# Designing a minibinder for a DUF1064 domain-containing protein from Oscillospiraceae

Target sequence: MRLELDDLPPRYREQALKQIADRERRRAKRVEPVAKVQMTGILPQNAPKSEQDYYLTVILPKIQSGEVVKVLPRETFLLLPRRVFCGIKLPAAHYTPDFLLEHRDGKIEAVEVKSKFTRAAQRDYIYRRRLFIDLIAEPRGWTFTEHITEE

Starting binder sequence: QPPLREIPVSPEDEAVLAAILGFPPEVRLRNARLFRRGGRYYAIYQLDPDYDPDYPPDAMVVDFWDQ

Backbone model:
């Protein structure tokens, strides 16, 4: 049996809302879940749907199998410092991979989730990716995975 | 392994999902998505900023449960 909100009987919905009303004074801890609910992960606030989908389809199975130990905190890497050259102001370059995964063997995998459209539209991405690989990932023995979505 | 399938969640349905997840009525979910893979359900959601700090208020929580 699958749980879909459209498949819930109307009586069940009404009963759940009545339980909520009867308990509205309580703290926002879980009181009586319908099933044994367990938290499996936390994603960055406002993670786009493509990253949510990648977490559920790729990362979570690897965590459950033990291949990936955990998702590390998001980190922004400085690639090139701000400076001036011959009167030209050169801005800093940064890169933030979508995921950093700690593997069982201690290696770190950096993951970028990107649509074909966004990849083509962000002209500087291919250069920031190259700088990240050359300056951060390879020297540290990290791997880099690019996941291209169809939208 | 079975494919992951998304189950649509309307704003009205977010209150029902919160009750299924065991939250009291003052808790509202934001940006909730519901999925099924085999006999397991997954929910990804944000909690109201006023929610108790037992959950990370600035992140999206991923929960699962079995039917």
């Amino acid at each position: 049996m699958r749980l879909e909100l459209d498949d819930l009987p109307p009586r069940y919905r009404e009963q759940a809302l009545k339980q909520i009303a009867d308990r509205e004074r309580r703290r926002a801890k879980r009181v009586e879940p319908v099933a044994k609910v367990q938290m499996t992960g936390i994603l960055p606030q406002n993670a786009p749907k493509s990253e949510q989908d990648y977490y559920l389809t790729v990362i979570l199975p690897k965590i459950q199998s033990g291949e990936v130990v955990k998702v590390l905190p998001r980190e922004t890497f400085l690639l090139l410092p701000r400076r001036v050259f011959c009167g030209i102001k050169l801005p800093a370059a940064h890169y933030t991979p979508d995921f950093l995964l700690e593997h069982r063997d201690g290696k770190i995998e950096a993951v970028e989730v990107k649509s074909k459209f966004t990849r083509a539209a962000q002209r500087d991405y291919i250069y920031r990716r190259r700088l990240f690989i050359d300056l951060i990932a390879e020297p540290r023995g990290w791997t880099f995975t690019e996941h291209i979505t169809e939208e | 392994q079975p494919p992951l399938r998304e189950i649509p969640v309307s704003p009205e349905d977010e209150a029902v999902l919160a009750a299924i997840l065991g939250f009291p009525p003052e808790v509202r979910l934001r940006n909730a998505r519901l999925f099924r893979r085999g006999g397991r359900y997954y929910a990804i959601y944000q909690l109201d900023p006023d929610y108790d700090p037992d959950y990370p208020p600035d992140a999206m929580v991923v929960d699962f449960w079995d039917q």

Every structure and binding outcome described here was computed, and none was measured.

## Trial 1: I20N/A59I

Applied to the starting design, the first parent, I20N/A59I was predicted to disfavor binding. Binder Ile20, in the first helix, had packed against target Val34 and shared a backbone hydrogen bond with it, while binder Ala59 only grazed target Ile42 and Leu43. The variant could not be placed reliably, and either the added polarity or the added bulk could have been responsible.

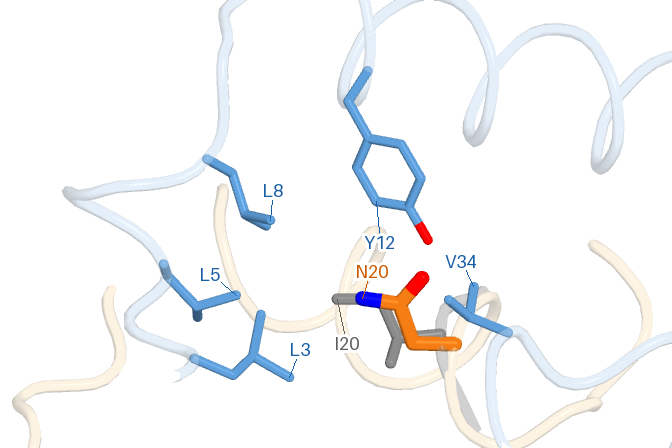
I20N overlaid on the parent's pose near target Leu5 and Val34, with the old side chain gray, the new one orange and target residues blue. The close-ups each come from a single predicted structure, whose polar contacts are dashed; the discussion ignores those that don't recur across predictions.

## Trial 2: I44Y

I44Y signaled a large predicted loss of affinity. Binder Ile44, on the second strand, had nestled against target Leu43, Gln52 and Leu56. No dependable complex emerged with tyrosine, whose ring was probably too large for this space.

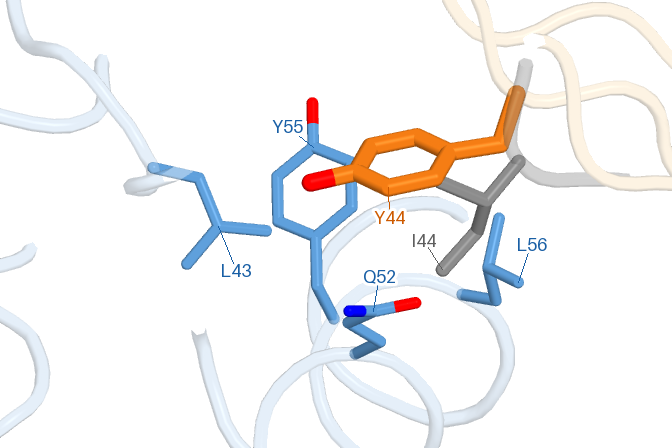
I44Y beside target Leu43, Gln52, Tyr55 and Leu56.

## Trial 3: R5E/A59E

Introducing R5E/A59E brought a decline in predicted binding. Binder Arg5 had no stable target contact, and Ala59 lay at the margin of target Ile42 and Leu43. A carboxylate might suit those hydrophobic neighbors poorly, but the pose was uncertain and the two effects could not be separated.

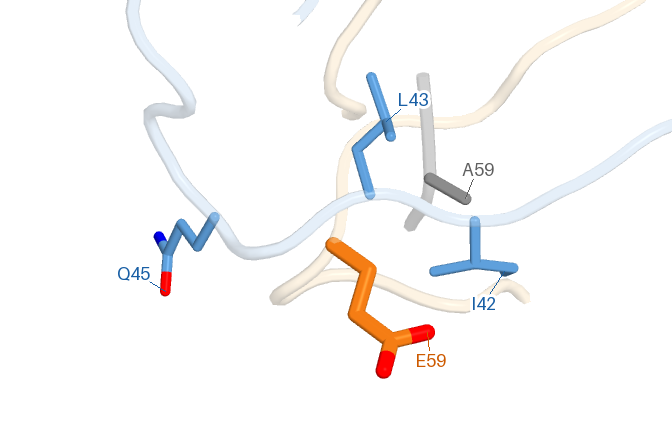
A59E near target Ile42, Leu43 and Gln45.

## Trial 4: L4K

In the modelled complex, L4K was a strongly affinity-reducing change. Binder Leu4, in the N-terminal loop, had rested on Leu56 and Thr57 of a target helix. Lysine left no credible pose, suggesting that this patch needed a nonpolar partner.

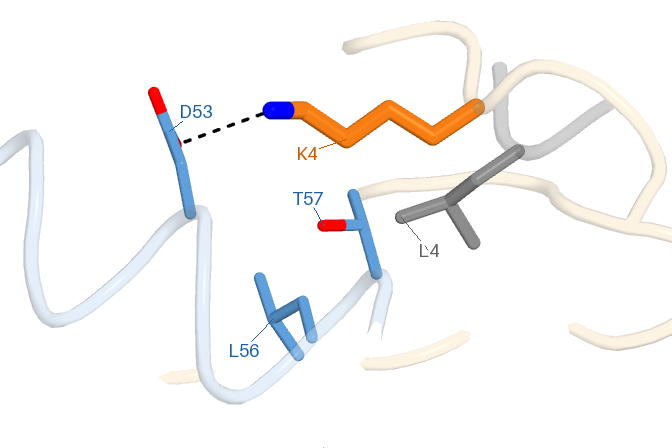
L4K beside target Asp53, Leu56 and Thr57.

## Trial 5: E26Y

E26Y seemed to hurt predicted binding. Binder Glu26 sat in a loop without a persistent target partner, and the variant's placement was unreliable. The contacts did not explain the loss.

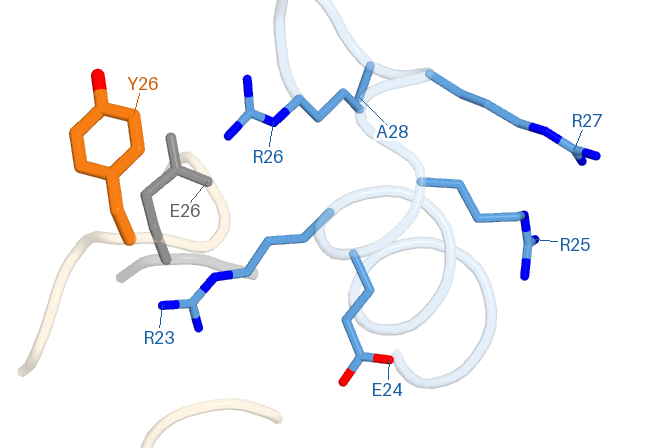
E26Y near the target stretch from Arg23 to Ala28.

## Trial 6: P25W/R36E

Introducing P25W/R36E lowered the computed affinity. Binder Pro25 had lain against target Arg23, while Arg36, on the first strand, had no regular partner. The variant lacked a trustworthy pose. Losing proline's rigidity may have disturbed the loop, although the charge reversal could also have mattered.

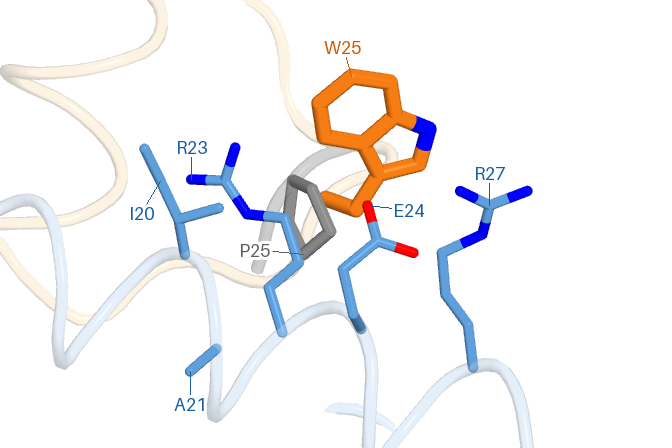
P25W near target Ile20, Arg23 and Arg27.

## Trial 7: R5E

Applied alone to the parent, R5E was predicted to disfavor binding. No convincing complex formed, though binder Arg5 had no lasting contact to lose, so the cause remained unclear. The loss in trial 3 therefore could not simply be blamed on A59E.

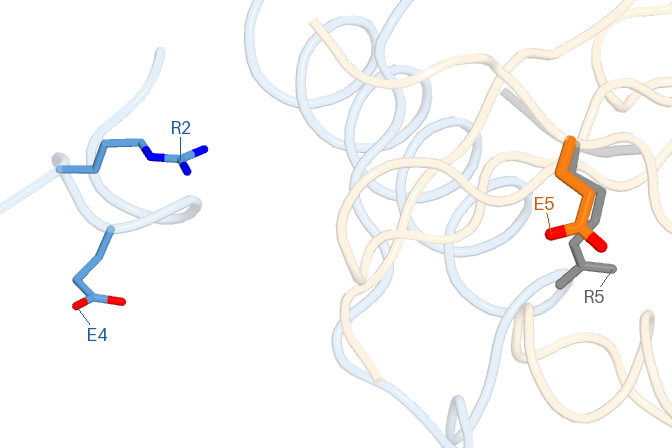
R5E near target Arg2 and Glu4.

## Trial 8: Q67E

Q67E pointed to a gain in predicted affinity. The binder's C-terminal Gln67 had no consistent contact, whereas glutamate packed against target Pro9. Negative charge may have suited this arginine- and lysine-rich target, though no salt bridge appeared at this position. The variant became the parent.

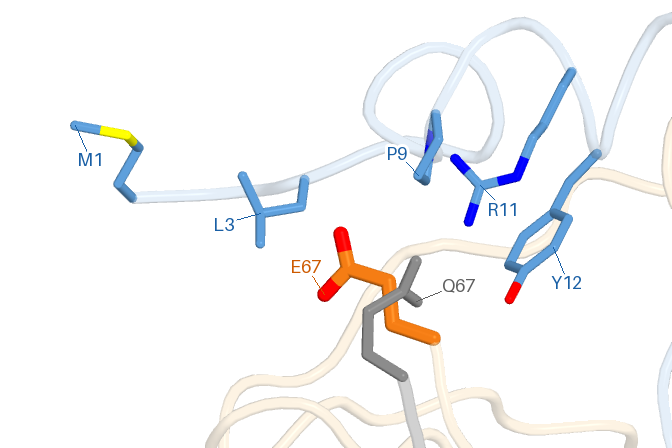
Q67E near target Pro9, Arg11 and Tyr12.

## Trial 9: F64E

Introducing F64E improved predicted binding. On the binder's third strand, Phe64 had packed against target Gln38 and Thr40. Glutamate kept the Thr40 contact and a backbone hydrogen bond to Gln38, and added a hydrogen bond to target Gln64. These polar surroundings plausibly suited it better than an aromatic ring.

The pose also shifted, removing contacts of binder Ile7 and Asp13 with target Glu4, Leu5 and Arg13, so the gain may not have been purely local. F64E was carried forward.

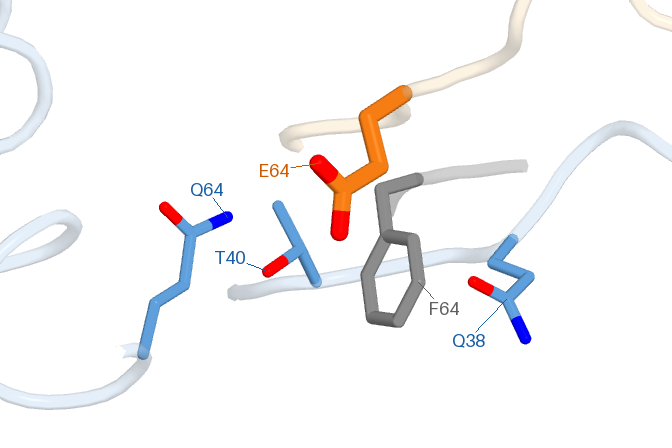
F64E beside target Gln38, Thr40 and Gln64.

## Trial 10: V62H

For the modelled complex, V62H was a sharply affinity-reducing replacement. Binder Val62 had formed backbone hydrogen bonds with target Thr40 and Gly41 while packing against them, Leu43 and Tyr55. Histidine gave no reliable pose. Its larger, polar ring probably fitted poorly where the two chains' strands paired.

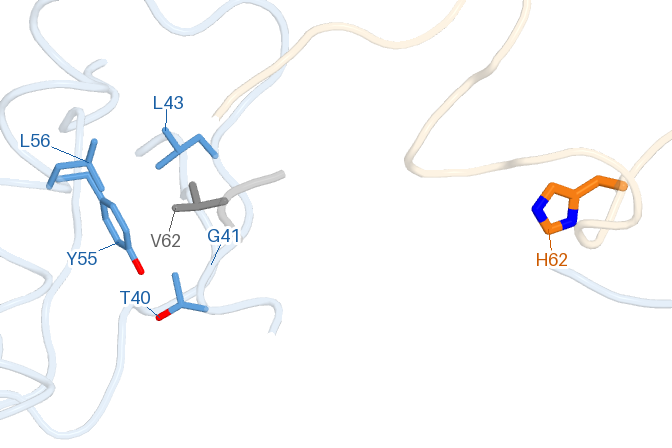
V62H overlaid on the parent's pose beside target Thr40, Gly41, Leu43 and Tyr55.

## Trial 11: D58N/D63S

D58N/D63S appeared to help predicted binding. Binder Asp58, in a loop, had packed against target Gln45, and Asp63, on the third strand, against target Val37. Asn58 only brushed Gln45, while Ser63 lightly touched the target from Val37 to Thr40. The pose moved, and binder Val62 stopped packing against Thr40.

Removing two negative charges may have eased the strands' approach, but the lighter contacts offered no clear explanation, and neither replacement could be credited alone. Both entered the parent.

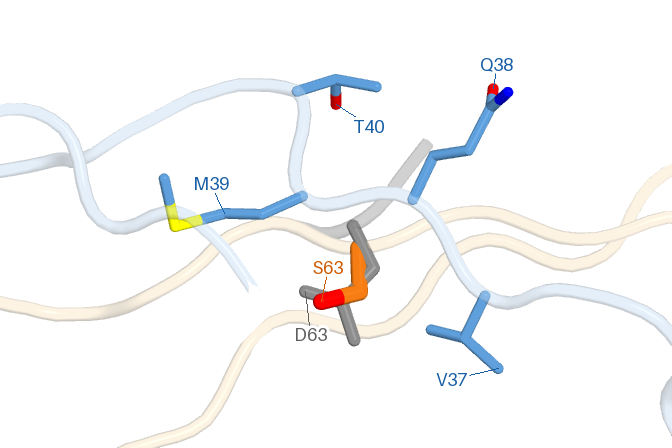
D63S beside target Val37, Gln38, Met39 and Thr40.

## Trial 12: S63D/E64F

Introducing S63D/E64F greatly lowered the computed affinity. The restored binder Asp63 packed against target Val37 and Gln38, and Phe64 against Gln38 and Thr40. Binder Ile20 regained its backbone hydrogen bond to target Val34, and Val62 its packing on Thr40. Additional contacts thus did not guarantee a better design. The result agreed with trials 9 and 11 without apportioning the loss between the reversions.

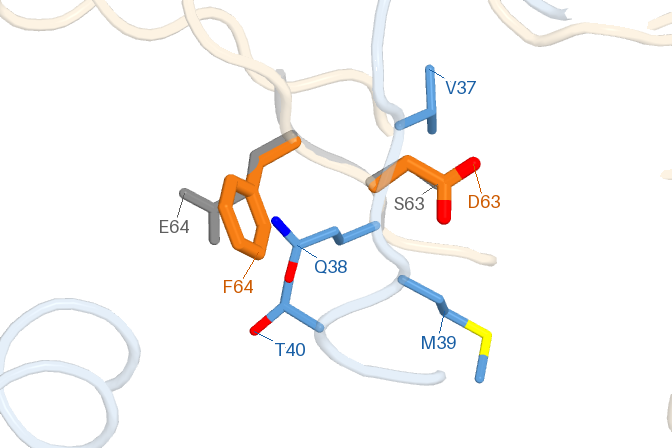
S63D/E64F beside target Val37 to Thr40, with the parent overlaid on the new pose.

## Trial 13: V61A

Applied to the parent, V61A was predicted to disfavor binding strongly. Like binder Val61, alanine packed against target Met39, but the pose shifted. A lone methyl group probably covered the methionine less well, and alanine also favors strand geometry less than valine does.

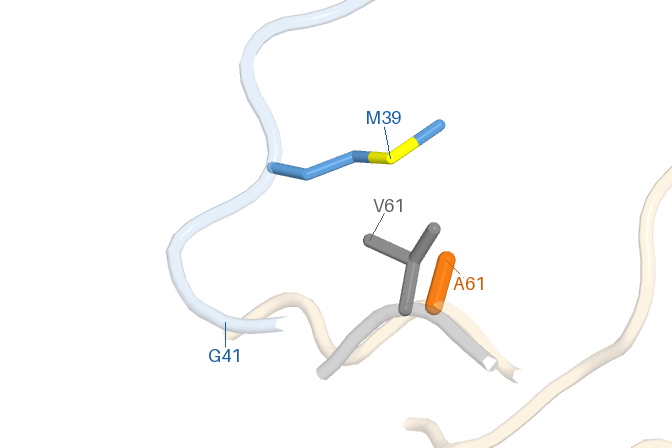
V61A near target Met39 and Gly41, with the parent overlaid on the new pose.

## Trial 14: V61I

V61I registered as roughly neutral for predicted affinity. Binder Ile61 kept the contact with target Met39, and Glu67 regained its contact with target Pro9. Together with trial 13, this suggested that a branched hydrophobic side chain mattered, while extra length added little. The parent kept valine.

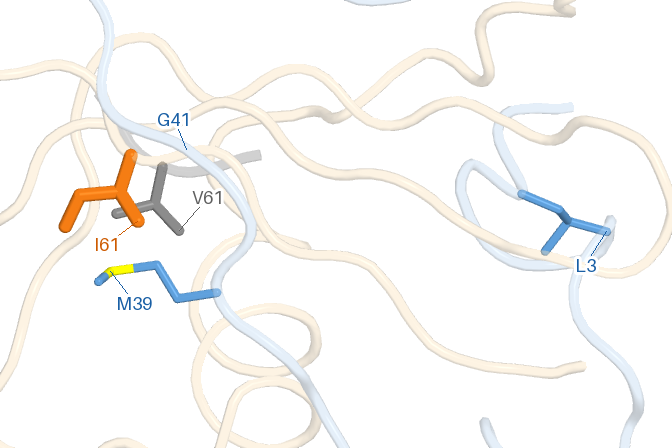
V61I near target Leu3, Met39 and Gly41.

## Trial 15: R5E

Introducing R5E into this later parent produced no real shift in predicted binding. Binder Glu5 skimmed target Met1, where arginine had no steady partner, and binder Val16 packed against target Leu5. The contrast with trial 7 suggested that the effect depended on the rest of the binder. Arg5 was retained.

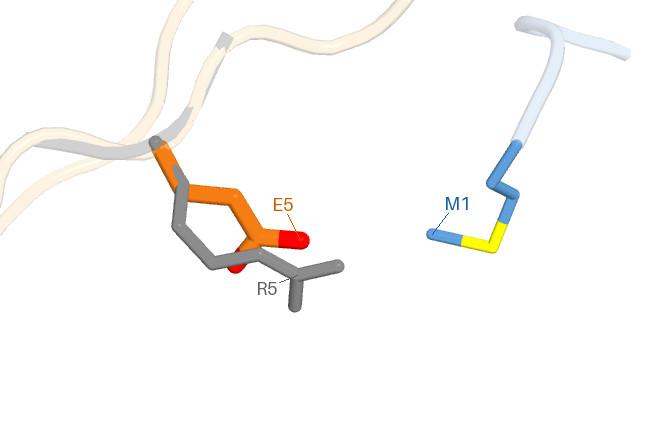
R5E near target Met1, with the parent overlaid on the new pose.

## Trial 16: E64K

In the modelled complex, E64K was an affinity-reducing change. Binder Lys64 preserved the backbone hydrogen bond to target Gln38 and the Thr40 contact, and added packing on Gln38, while binder Val62 again met Thr40. The contacts did not account for the decline, but positive charge may have been unwelcome against this basic target.

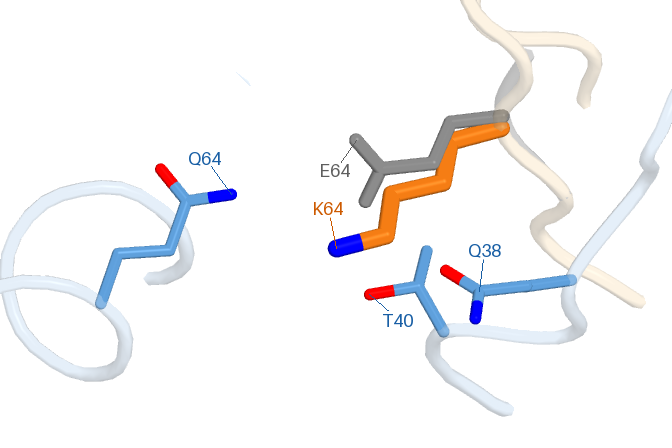
E64K near target Gln38, Thr40 and Gln64, with the parent overlaid on the new pose.

## Trial 17: R40Y/E64D

R40Y/E64D seemed to hurt predicted binding. Binder Arg40, on the second strand, had grazed target Gln38, whereas tyrosine found no stable partner. Asp64 kept glutamate's contacts with target Gln38 and Thr40. Binder Tyr41 gained packing on target Tyr12, and Val62 a hydrogen bond involving its backbone and Thr40, but binder Gln1 and Met60 lost their packing on target Pro61 and Gln45, respectively. Aspartate's shorter reach may have mattered, though its effect was not isolated.

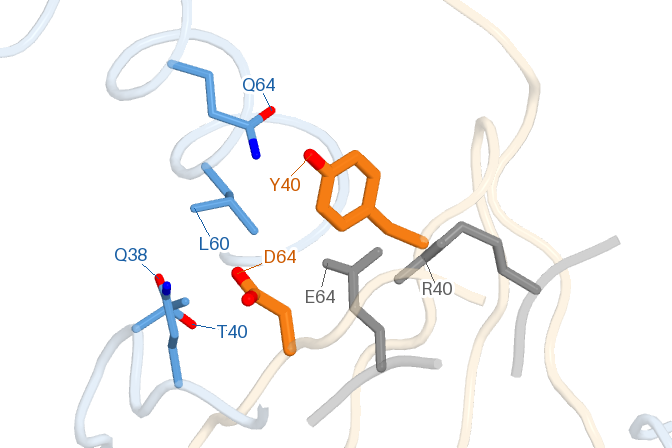
R40Y/E64D near target Gln38, Thr40, Leu60 and Gln64.

## The final design

The best design came from trial 11 and carried D58N/D63S/F64E/Q67E. It had a confidently modelled interface and far better predicted binding than the start.

Final binder sequence: QPPLREIPVSPEDEAVLAAILGFPPEVRLRNARLFRRGGRYYAIYQLDPDYDPDYPPNAMVVSEWDE

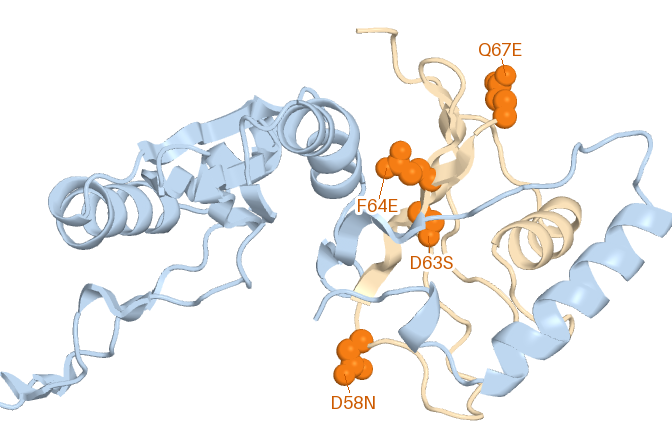
The final complex, with the target pale blue, the binder pale orange and side chains differing from the start as orange spheres.

## What the predictions favored against this target

The predictions favored an interface built on the binder's third strand, with Met60, Val62 and Glu64 making backbone hydrogen bonds along target Gln38 to Leu43. Position 61 did best with valine or isoleucine against target Met39, and position 62 with compact valine beside target Leu43 and Tyr55. Glutamate was preferred over phenylalanine or lysine at 64 and over glutamine at 67. Neutral Asn58 and Ser63 were favored as a pair.

A hydrophobic cluster of binder Leu4, Phe35, Tyr42 and Ile44 covered target Leu56. Beside it, binder Arg33 formed a salt bridge with target Asp53, and Arg37 hydrogen-bonded to the Leu56 backbone, although neither arginine was varied. The starting contacts of the binder's first helix were absent from the final interface.

The predictions argued most strongly against positive charge at binder position 4, bulky rings at 44 or 62, shrinking 61 to alanine, and restoring Asp63 together with Phe64.